Design review of a minibinder against a bacterial isochorismatase-like protein

The target was a bacterial isochorismatase-like domain-containing protein.

Target sequence: MHALLILDMQVGLFQGPDKPWLGDRLLSTLNDLIYRAQKAGSPVFLARHTGPAGSPIEPGSPFTQLVNGLALEGSEIIFDKTRPNAFAFTNLAEQLRSKGVDTVLIAGMKTQYCIDSTCRAARDLGFEAILIEDGHTCSDTPVMSANAIIDHHNATLVGAFCQVMKATECEFK

Starting minibinder sequence: MSDEEKIEEAKEAFKEFLSPRQFEYLIKFLDRNGLTFSERAKILSKALKNEDLALFLYSVWFKYFIYGNEDKYVEVVKKLVR

Co-folded model of the target and the binder:
């Protein structure tokens, strides 16, 4: 069984400077994936990165919430994580196993942080992983454009860590 | 206005989007990262006079804190207190 895992589509990452590169296109892609996953009966998980009480990423803070542009129908499983790796110190792996999930489709942001770390962890935990080639983004850094970071990660992660597929090529079974 | 008074005024003015706990965390965070008491008072006084600056500083704090890039946030704040 396939599951869709969407990382860190949070209000605070869309506010202020350093906006996600092609963020509106990403939202459109994610909404198509969510719809297709739901139609197939595949579970949809959404991670929020949160942190210590008092910090700007305190659980419940408005900036930690998922962006309104995600077209959720209400059956999705939203959970908090405190590390880039969505499996670390969470019940994600247990929940995936209890639902009979063997393959995780990974999308969201940011490419060089939570996408990277989660893709690298999945096979070590016994899951097959598919990174959605056009389903993740980040912002420019001083040393590399967002587009170059995305292309680099798709090229680096494929093979040893995960499969890489375009959103239109993915199937939920 | 003394630096102590600037900080206390800022705490009161920002409570609409920062809880008292978050405000205390921000002060300790800036101190831990090398901003003097006077520098903290200065940036908070500037933000108090400019709501757009306050929102900008909070959004940048969120973005750098979430993935452990706190040094970059401190650099931004230090440039603004000059």

All structures and binding effects described here were computed, and none was measured in a laboratory.

The first design changed serine 59 to leucine in the binder's fourth helix, and the predicted binding verdict was steady. Ser59 had rested against target Gln15, and the longer leucine kept that contact while also reaching target Phe63. The added nonpolar contact brought no clear benefit, so the starting sequence remained the template, the best design so far and the basis for the next replacement.

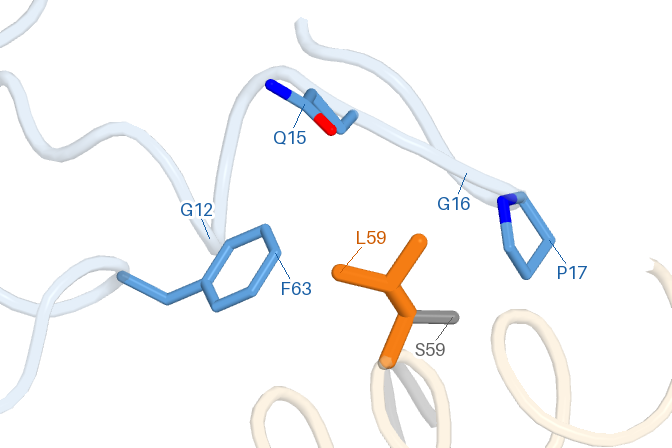
Serine 59 to leucine near target Gln15 and Phe63, with the old side chain in gray, the new one in orange and target residues in blue. Each close-up shows one of several predicted models, with close polar atoms joined by dashes; the text goes by what most predictions agree on, which may be fewer bonds.

Changing isoleucine 66 to arginine, also in the fourth helix, was predicted to make binding much weaker. Ile66 had packed against target His49 and Ile57, with its backbone hydrogen-bonded to His49. The variant could not be placed on the target with confidence, so its contacts were unknown. A long, charged side chain was probably a poor substitute for a compact hydrophobic one in this spot. The template was kept.

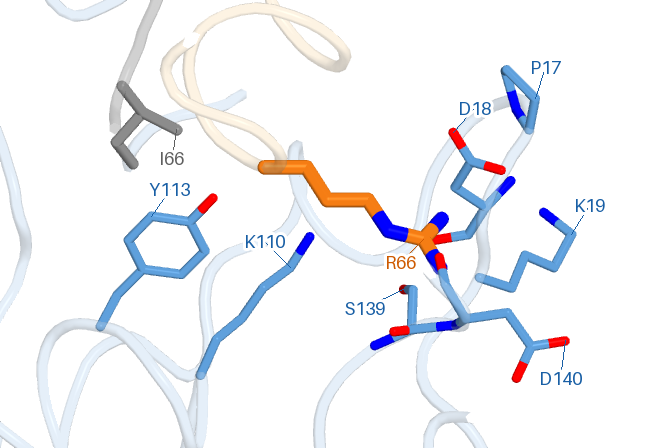
Isoleucine 66 to arginine, with the variant laid onto the template's pose and target Asp18, Lys110, Tyr113 and Asp140 among the residues shown.

Versus the template, a design combining valine 60 to tyrosine and lysine 63 to tyrosine bound far worse in the prediction. On the binder's fourth helix, Val60 had touched target Pro17, while Lys63 had lain against target Leu13 and hydrogen-bonded to the backbone of Gln15, Pro17 and Asp18. No reliable pose emerged. Two bulky rings may have crowded this target loop, or the lysine's bonds may have been missed, but the effects could not be separated. Neither replacement was retained.

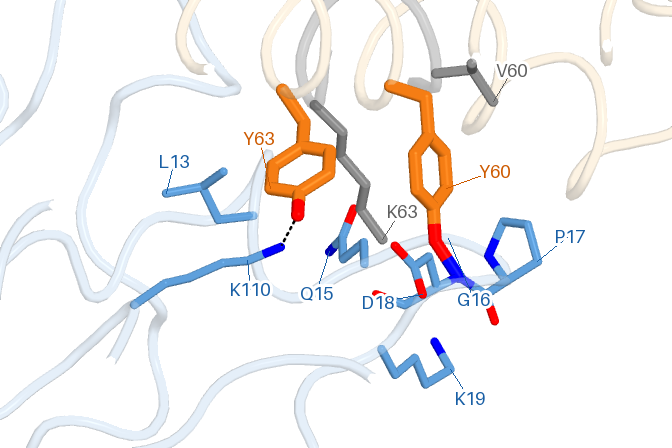
Valine 60 to tyrosine and lysine 63 to tyrosine beside target Leu13 and the loop from Gln15 to Lys19.

The lysine 63 to glutamate variant was predicted to bind the target about as well as the template. The binder's glutamate still touched target Leu13 but gave up the lysine's hydrogen bonds to the loop backbone. It formed a salt bridge with target Lys110, while also sitting near the like charge of target Asp18. These gains and losses appeared to cancel, and Lys63 stayed.

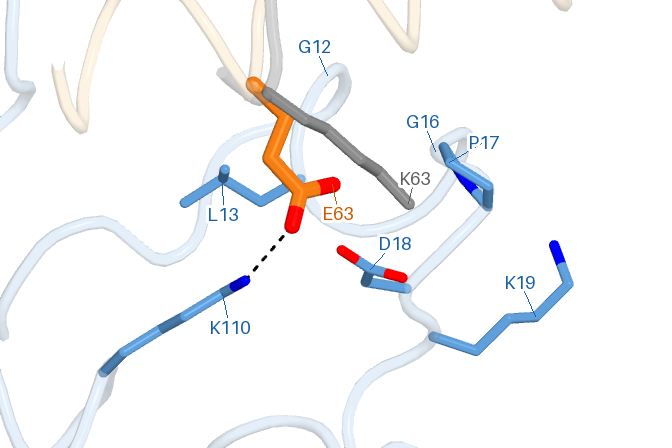
Lysine 63 to glutamate, shown with target Leu13, Asp18 and Lys110.

For leucine 55 to tyrosine in the binder, the computed verdict was improved binding. Leu55, in the fourth helix, had only grazed target Phe63. The tyrosine packed against that ring and made a hydrogen bond to target Gln15. An aromatic ring tipped with a hydroxyl can serve a nonpolar and a polar neighbor at once, which plausibly explained the gain. This design became the template.

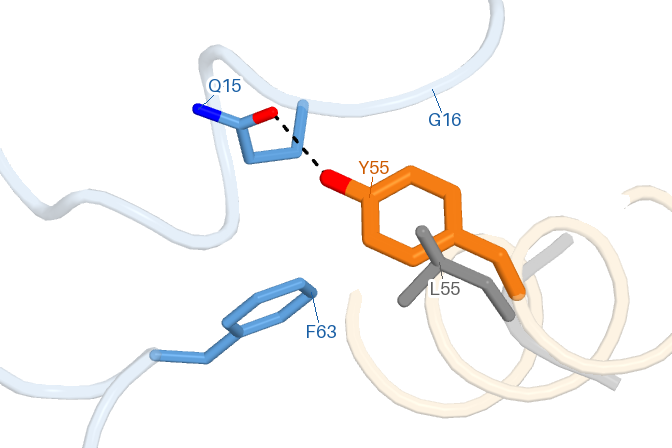
Leucine 55 to tyrosine, shown with target Gln15, Gly16 and Phe63.

Three fourth-helix replacements, lysine 63 to arginine, phenylalanine 65 to tryptophan and isoleucine 66 to valine, were together expected to make binding much weaker. In the template, Lys63 had bonded to the target's loop backbone, Phe65 had covered target Ser55, Pro56 and Ile57, and Ile66 had contacted target Leu13, His49 and Ile57. The variant's placement was too uncertain to interpret. Each replacement preserved chemical class but altered size or shape, suggesting a close fit at one or more of these positions. All three were discarded.

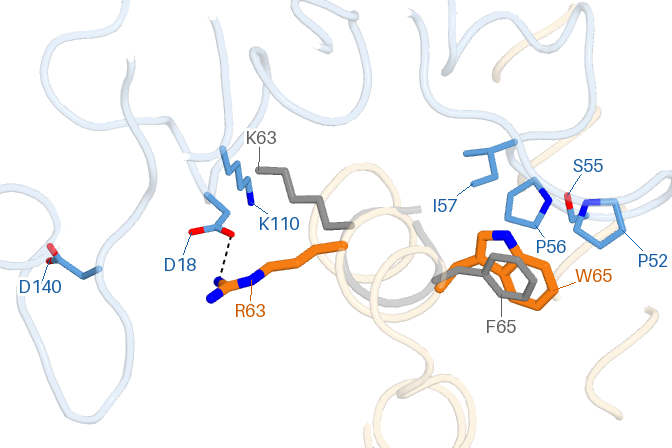
Lysine 63 to arginine and phenylalanine 65 to tryptophan, with target Asp18, Pro56, Ile57 and Lys110.

Against the template, the design with arginine 21 to alanine, serine 59 to asparagine and lysine 63 to methionine was computed to bind far worse. Arg21, in the binder's second helix, had packed on target Ala53 and Gly54 and formed a salt bridge with Glu58. Ser59 had touched target Gln15 and Phe63. Alanine could not supply that salt bridge, nor methionine the hydrogen bonds of Lys63, so the loss of polar anchors was a reasonable suspect. With no dependable pose and three simultaneous changes, the cause stayed open, and the template stood.

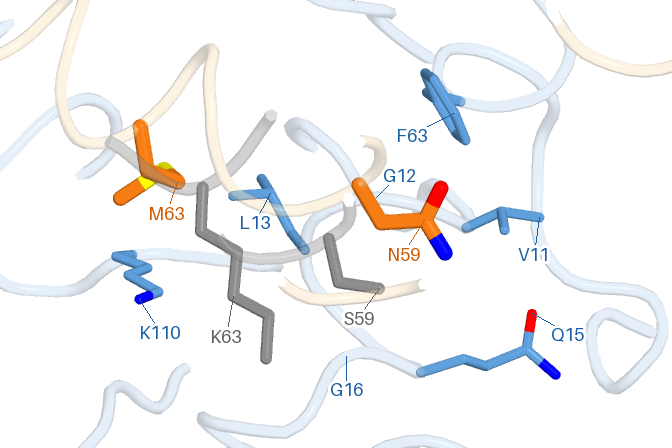
Serine 59 to asparagine and lysine 63 to methionine, with target Leu13, Gln15, Phe63 and Lys110.

The glutamine 22 to leucine variant bound the target far worse in the model. Gln22, in the binder's second helix, had lain against target Gly54 and Glu58 and hydrogen-bonded to the backbone of target Ser55. The variant yielded no trustworthy complex. Leucine is similar in size but has no side-chain hydrogen-bonding group, so this single replacement suggested that the amide mattered against the exposed target loop. Gln22 was kept.

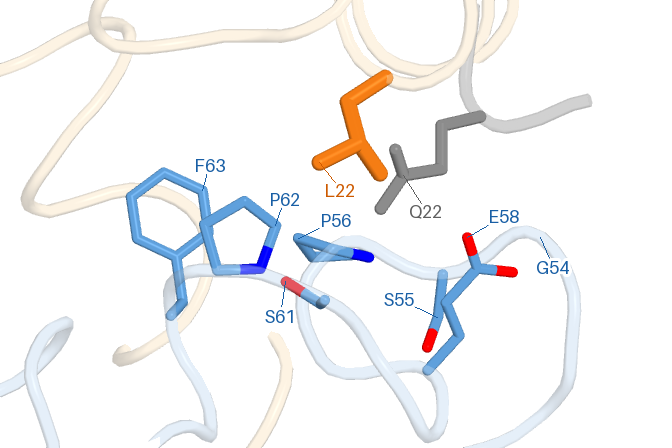
Glutamine 22 to leucine beside target Gly54, Ser55, Glu58 and Ser61.

For serine 19 to tyrosine, arginine 21 to leucine and asparagine 69 to tryptophan together, the verdict was sharply worsened predicted binding. Ser19 and Asn69 both sat in binder loops, the former brushing target Glu58 and the latter hydrogen-bonding to target Tyr113. Arg21 had supplied the salt bridge to Glu58. The design did not settle convincingly on the target. Making three polar positions more hydrophobic may have been unsuitable, though no one replacement could be blamed, and none was carried forward.

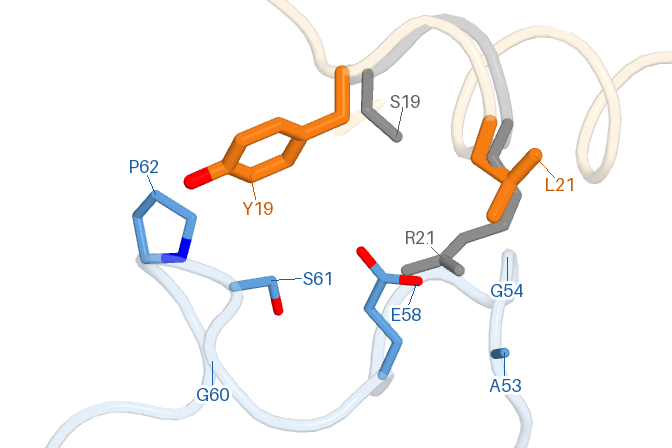
Serine 19 to tyrosine and arginine 21 to leucine, with the variant laid onto the template's pose near target Ala53, Gly54 and Glu58.

Lysine 63 to glutamate was tried again, now on the template containing Tyr55, and on this prediction it made binding weaker. As before, the glutamate traded the backbone hydrogen bonds for a salt bridge with target Lys110 and an unfavorable approach to Asp18. Elsewhere, binder Tyr58 gained packing on target Pro56, but binder Arg21 lost its salt bridge, and binder Tyr67 lost both its hydrogen bond to target Asp8 and its contact with His49. Those wider losses may explain why a previously neutral replacement was costly here. The template kept its lysine.

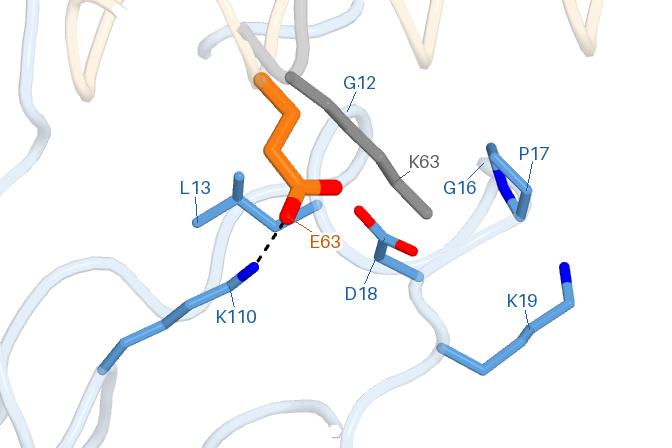
Lysine 63 to glutamate in the Tyr55 template, with target Leu13, Pro17, Asp18 and Lys110.

Compared with the template, a design carrying tyrosine 25 to aspartate, tyrosine 67 to histidine and asparagine 69 to aspartate had far worse predicted binding. Tyr25, in the binder's second helix, had rested on target Gly54 and Ser55, and Asn69 had bonded to target Tyr113. Tyr67, in the fourth helix, had hydrogen-bonded to target Asp8 amid His49, Lys110, Tyr113 and Cys114. No credible binding arrangement was found. Shortening the well-surrounded Tyr67 was one possible cause, and adding two negative charges was another. The design was set aside.

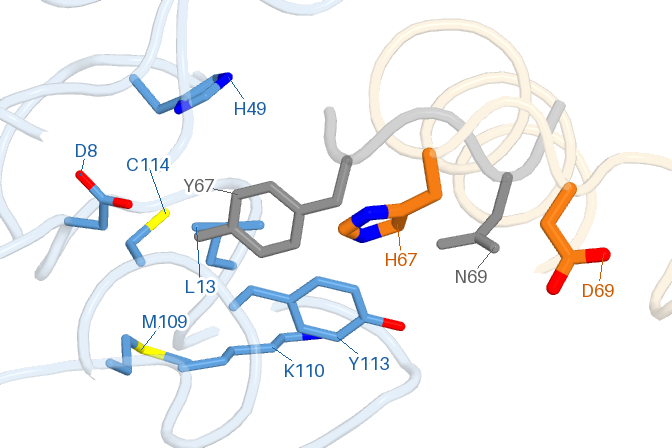
Tyrosine 67 to histidine and asparagine 69 to aspartate, with target Asp8, His49, Lys110, Tyr113 and Cys114.

The variant with serine 59 to threonine and asparagine 69 to arginine was predicted to bind the target better. Thr59 kept the serine's contacts with target Gln15 and Phe63 and added Gly16, while Arg69 lost the hydrogen bond to target Tyr113 and only skimmed that residue. The threonine's extra methyl group may have improved the fit, but neither replacement was tested alone. The bond from Asn69 was evidently dispensable in this setting. Both replacements entered the template.

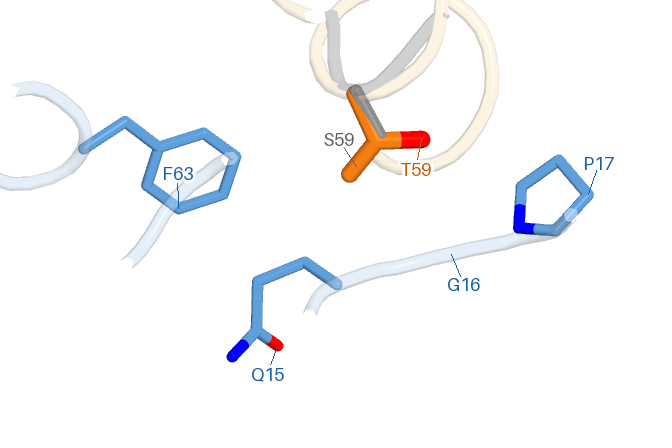
Serine 59 to threonine, shown with target Gln15, Gly16, Pro17 and Phe63.

The computed verdict on arginine 21 to phenylalanine, tyrosine 58 to phenylalanine and tyrosine 67 to histidine was greatly worsened binding. Phe21 lost the salt bridge to target Glu58 and the contact with Ala53, and hardly reached Gly54. Phe58, in the fourth helix, still packed on target Phe63 but lacked the hydroxyl that had bonded to target Ser61. His67 touched target Lys110 and Tyr113 and hydrogen-bonded to the lysine, but no longer engaged Asp8, His49 or Cys114. The backbone bond from binder Ile66 to His49 also disappeared. With losses spread so widely, no single cause stood out, and the template was unchanged.

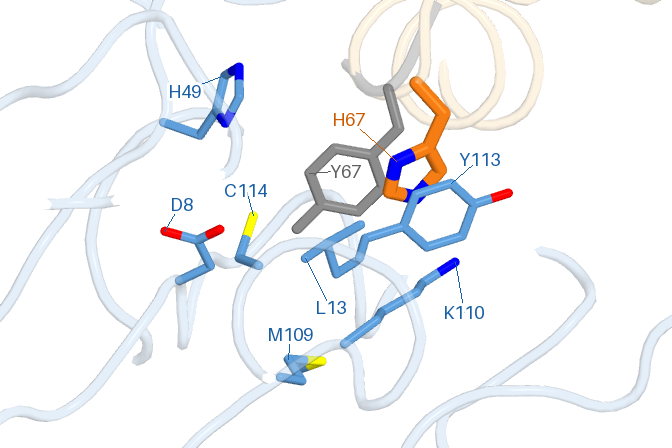
Tyrosine 67 to histidine among target Asp8, His49, Lys110, Tyr113 and Cys114.

On the next prediction, tyrosine 25 to glycine, leucine 44 to methionine and phenylalanine 56 to tyrosine together made binding stronger. Gly25 gave up the tyrosine's packing on target Gly54 and Ser55, keeping only a faint touch on Gly54. Position 44, in the third helix, had no consistent target contact before or after, and Tyr56, in the fourth, packed on target Pro17 as the phenylalanine had. Binder Trp61 gained contact with target Ser55, while Arg21 lost its contact with Gly54 and Thr59 its contact with Gly16. These shifts did not clearly explain the improvement. All three replacements were carried into the new template.

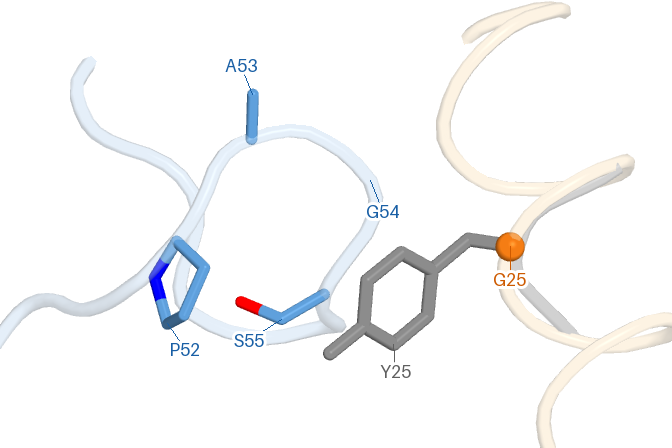
Tyrosine 25 to glycine, shown with target Pro52, Ala53, Gly54 and Ser55.

Versus that template, threonine 59 to leucine with lysine 63 to glutamate was modelled as binding far worse. Leu59 added target Gly12 and Gly16 to the threonine's contacts. Glu63 left target Leu13 for Gly16 and Pro17, lost the backbone hydrogen bonds and lay near Asp18, this time without a salt bridge to Lys110. Binder Arg21 regained target Gly54, and binder Tyr58 gained packing and a backbone hydrogen bond at target Pro56. However, the Arg21 salt bridge, the bond from Tyr55 to Gln15 and the bond from Ile66 to His49 were all lost. The extra packing apparently could not offset these polar losses, and both replacements were dropped, although each alone had been neutral in the starting design.

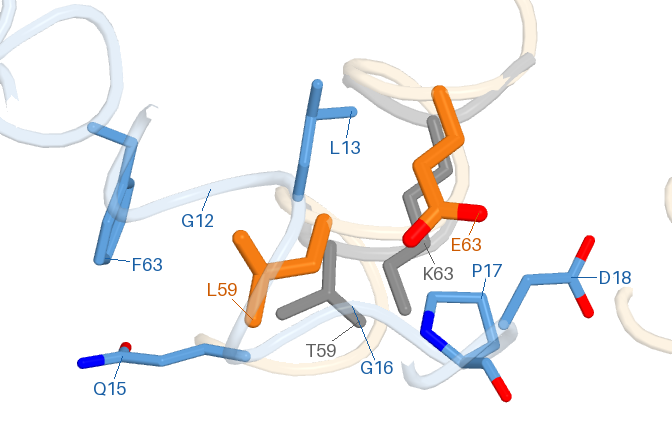
Threonine 59 to leucine and lysine 63 to glutamate, with target Gly12, Gln15, Gly16, Pro17 and Asp18.

The variant combining phenylalanine 65 to tyrosine and lysine 72 to arginine was expected to bind the target about as well as the template. Tyr65 covered the same target residues as before, Ser55, Pro56 and Ile57, and its hydroxyl found no partner there. In the binder's fifth helix, Lys72 had made no lasting target contact, and Arg72 merely grazed target Pro142. The nearly unchanged interface fitted the result, and the template was retained.

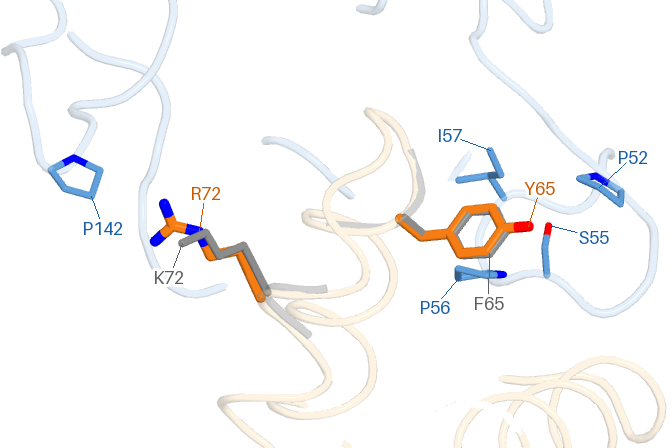
Phenylalanine 65 to tyrosine and lysine 72 to arginine, with target Ser55, Pro56, Ile57 and Pro142.

The best design overall was therefore the template carrying Gly25, Met44, Tyr55, Tyr56, Thr59 and Arg69. Its interface was modelled with confidence, and its predicted binding was far better than that of the starting design.

Final minibinder sequence: MSDEEKIEEAKEAFKEFLSPRQFEGLIKFLDRNGLTFSERAKIMSKALKNEDLAYYLYTVWFKYFIYGREDKYVEVVKKLVR

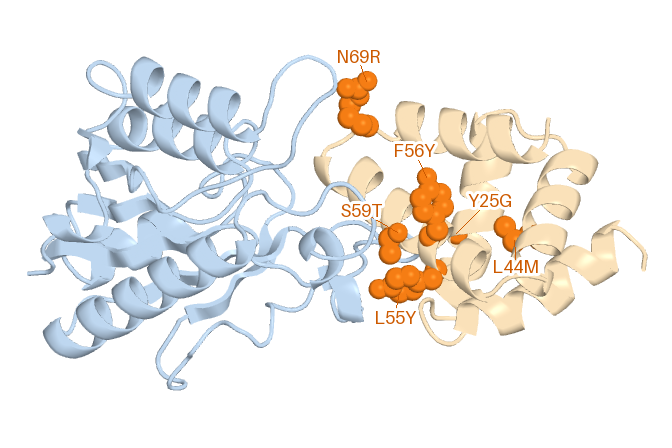
The whole final complex, with the target in pale blue, the binder in pale orange and the side chains that differ from the start as orange spheres.

Taken together, the predictions favored a binder whose fourth helix laid hydrophobic side chains across the target. Binder Phe62 sat among target Gly12, Leu13, Pro56, Ile57, Phe63 and Thr64, with Trp61 on Ser55 and Pro56, although neither binder residue was varied. Position 65 accepted phenylalanine or tyrosine, and position 66 favored isoleucine against target His49 and Ile57. Binder Tyr56 and Val60 covered target Pro17, while Tyr58 and the small Thr59 met target Phe63. The one improvement traced to a single replacement was Tyr55, which paired ring packing on Phe63 with a hydrogen bond to Gln15.

Around that packing, the predictions favored keeping binder Gln22 for the backbone of target Ser55, Lys63 for the backbone of Gln15 and Pro17, Arg21 for Glu58, and Tyr67 for Asp8. The support for Arg21 and Tyr67 came only from combined replacements. Binder Tyr25 and Asn69 could be given up, at least alongside other changes. The clearest things to avoid were arginine at position 66, leucine at position 22 and, once Tyr55 was present, glutamate at position 63 near target Asp18. Added packing did not improve predicted binding in designs that lost several of these polar anchors.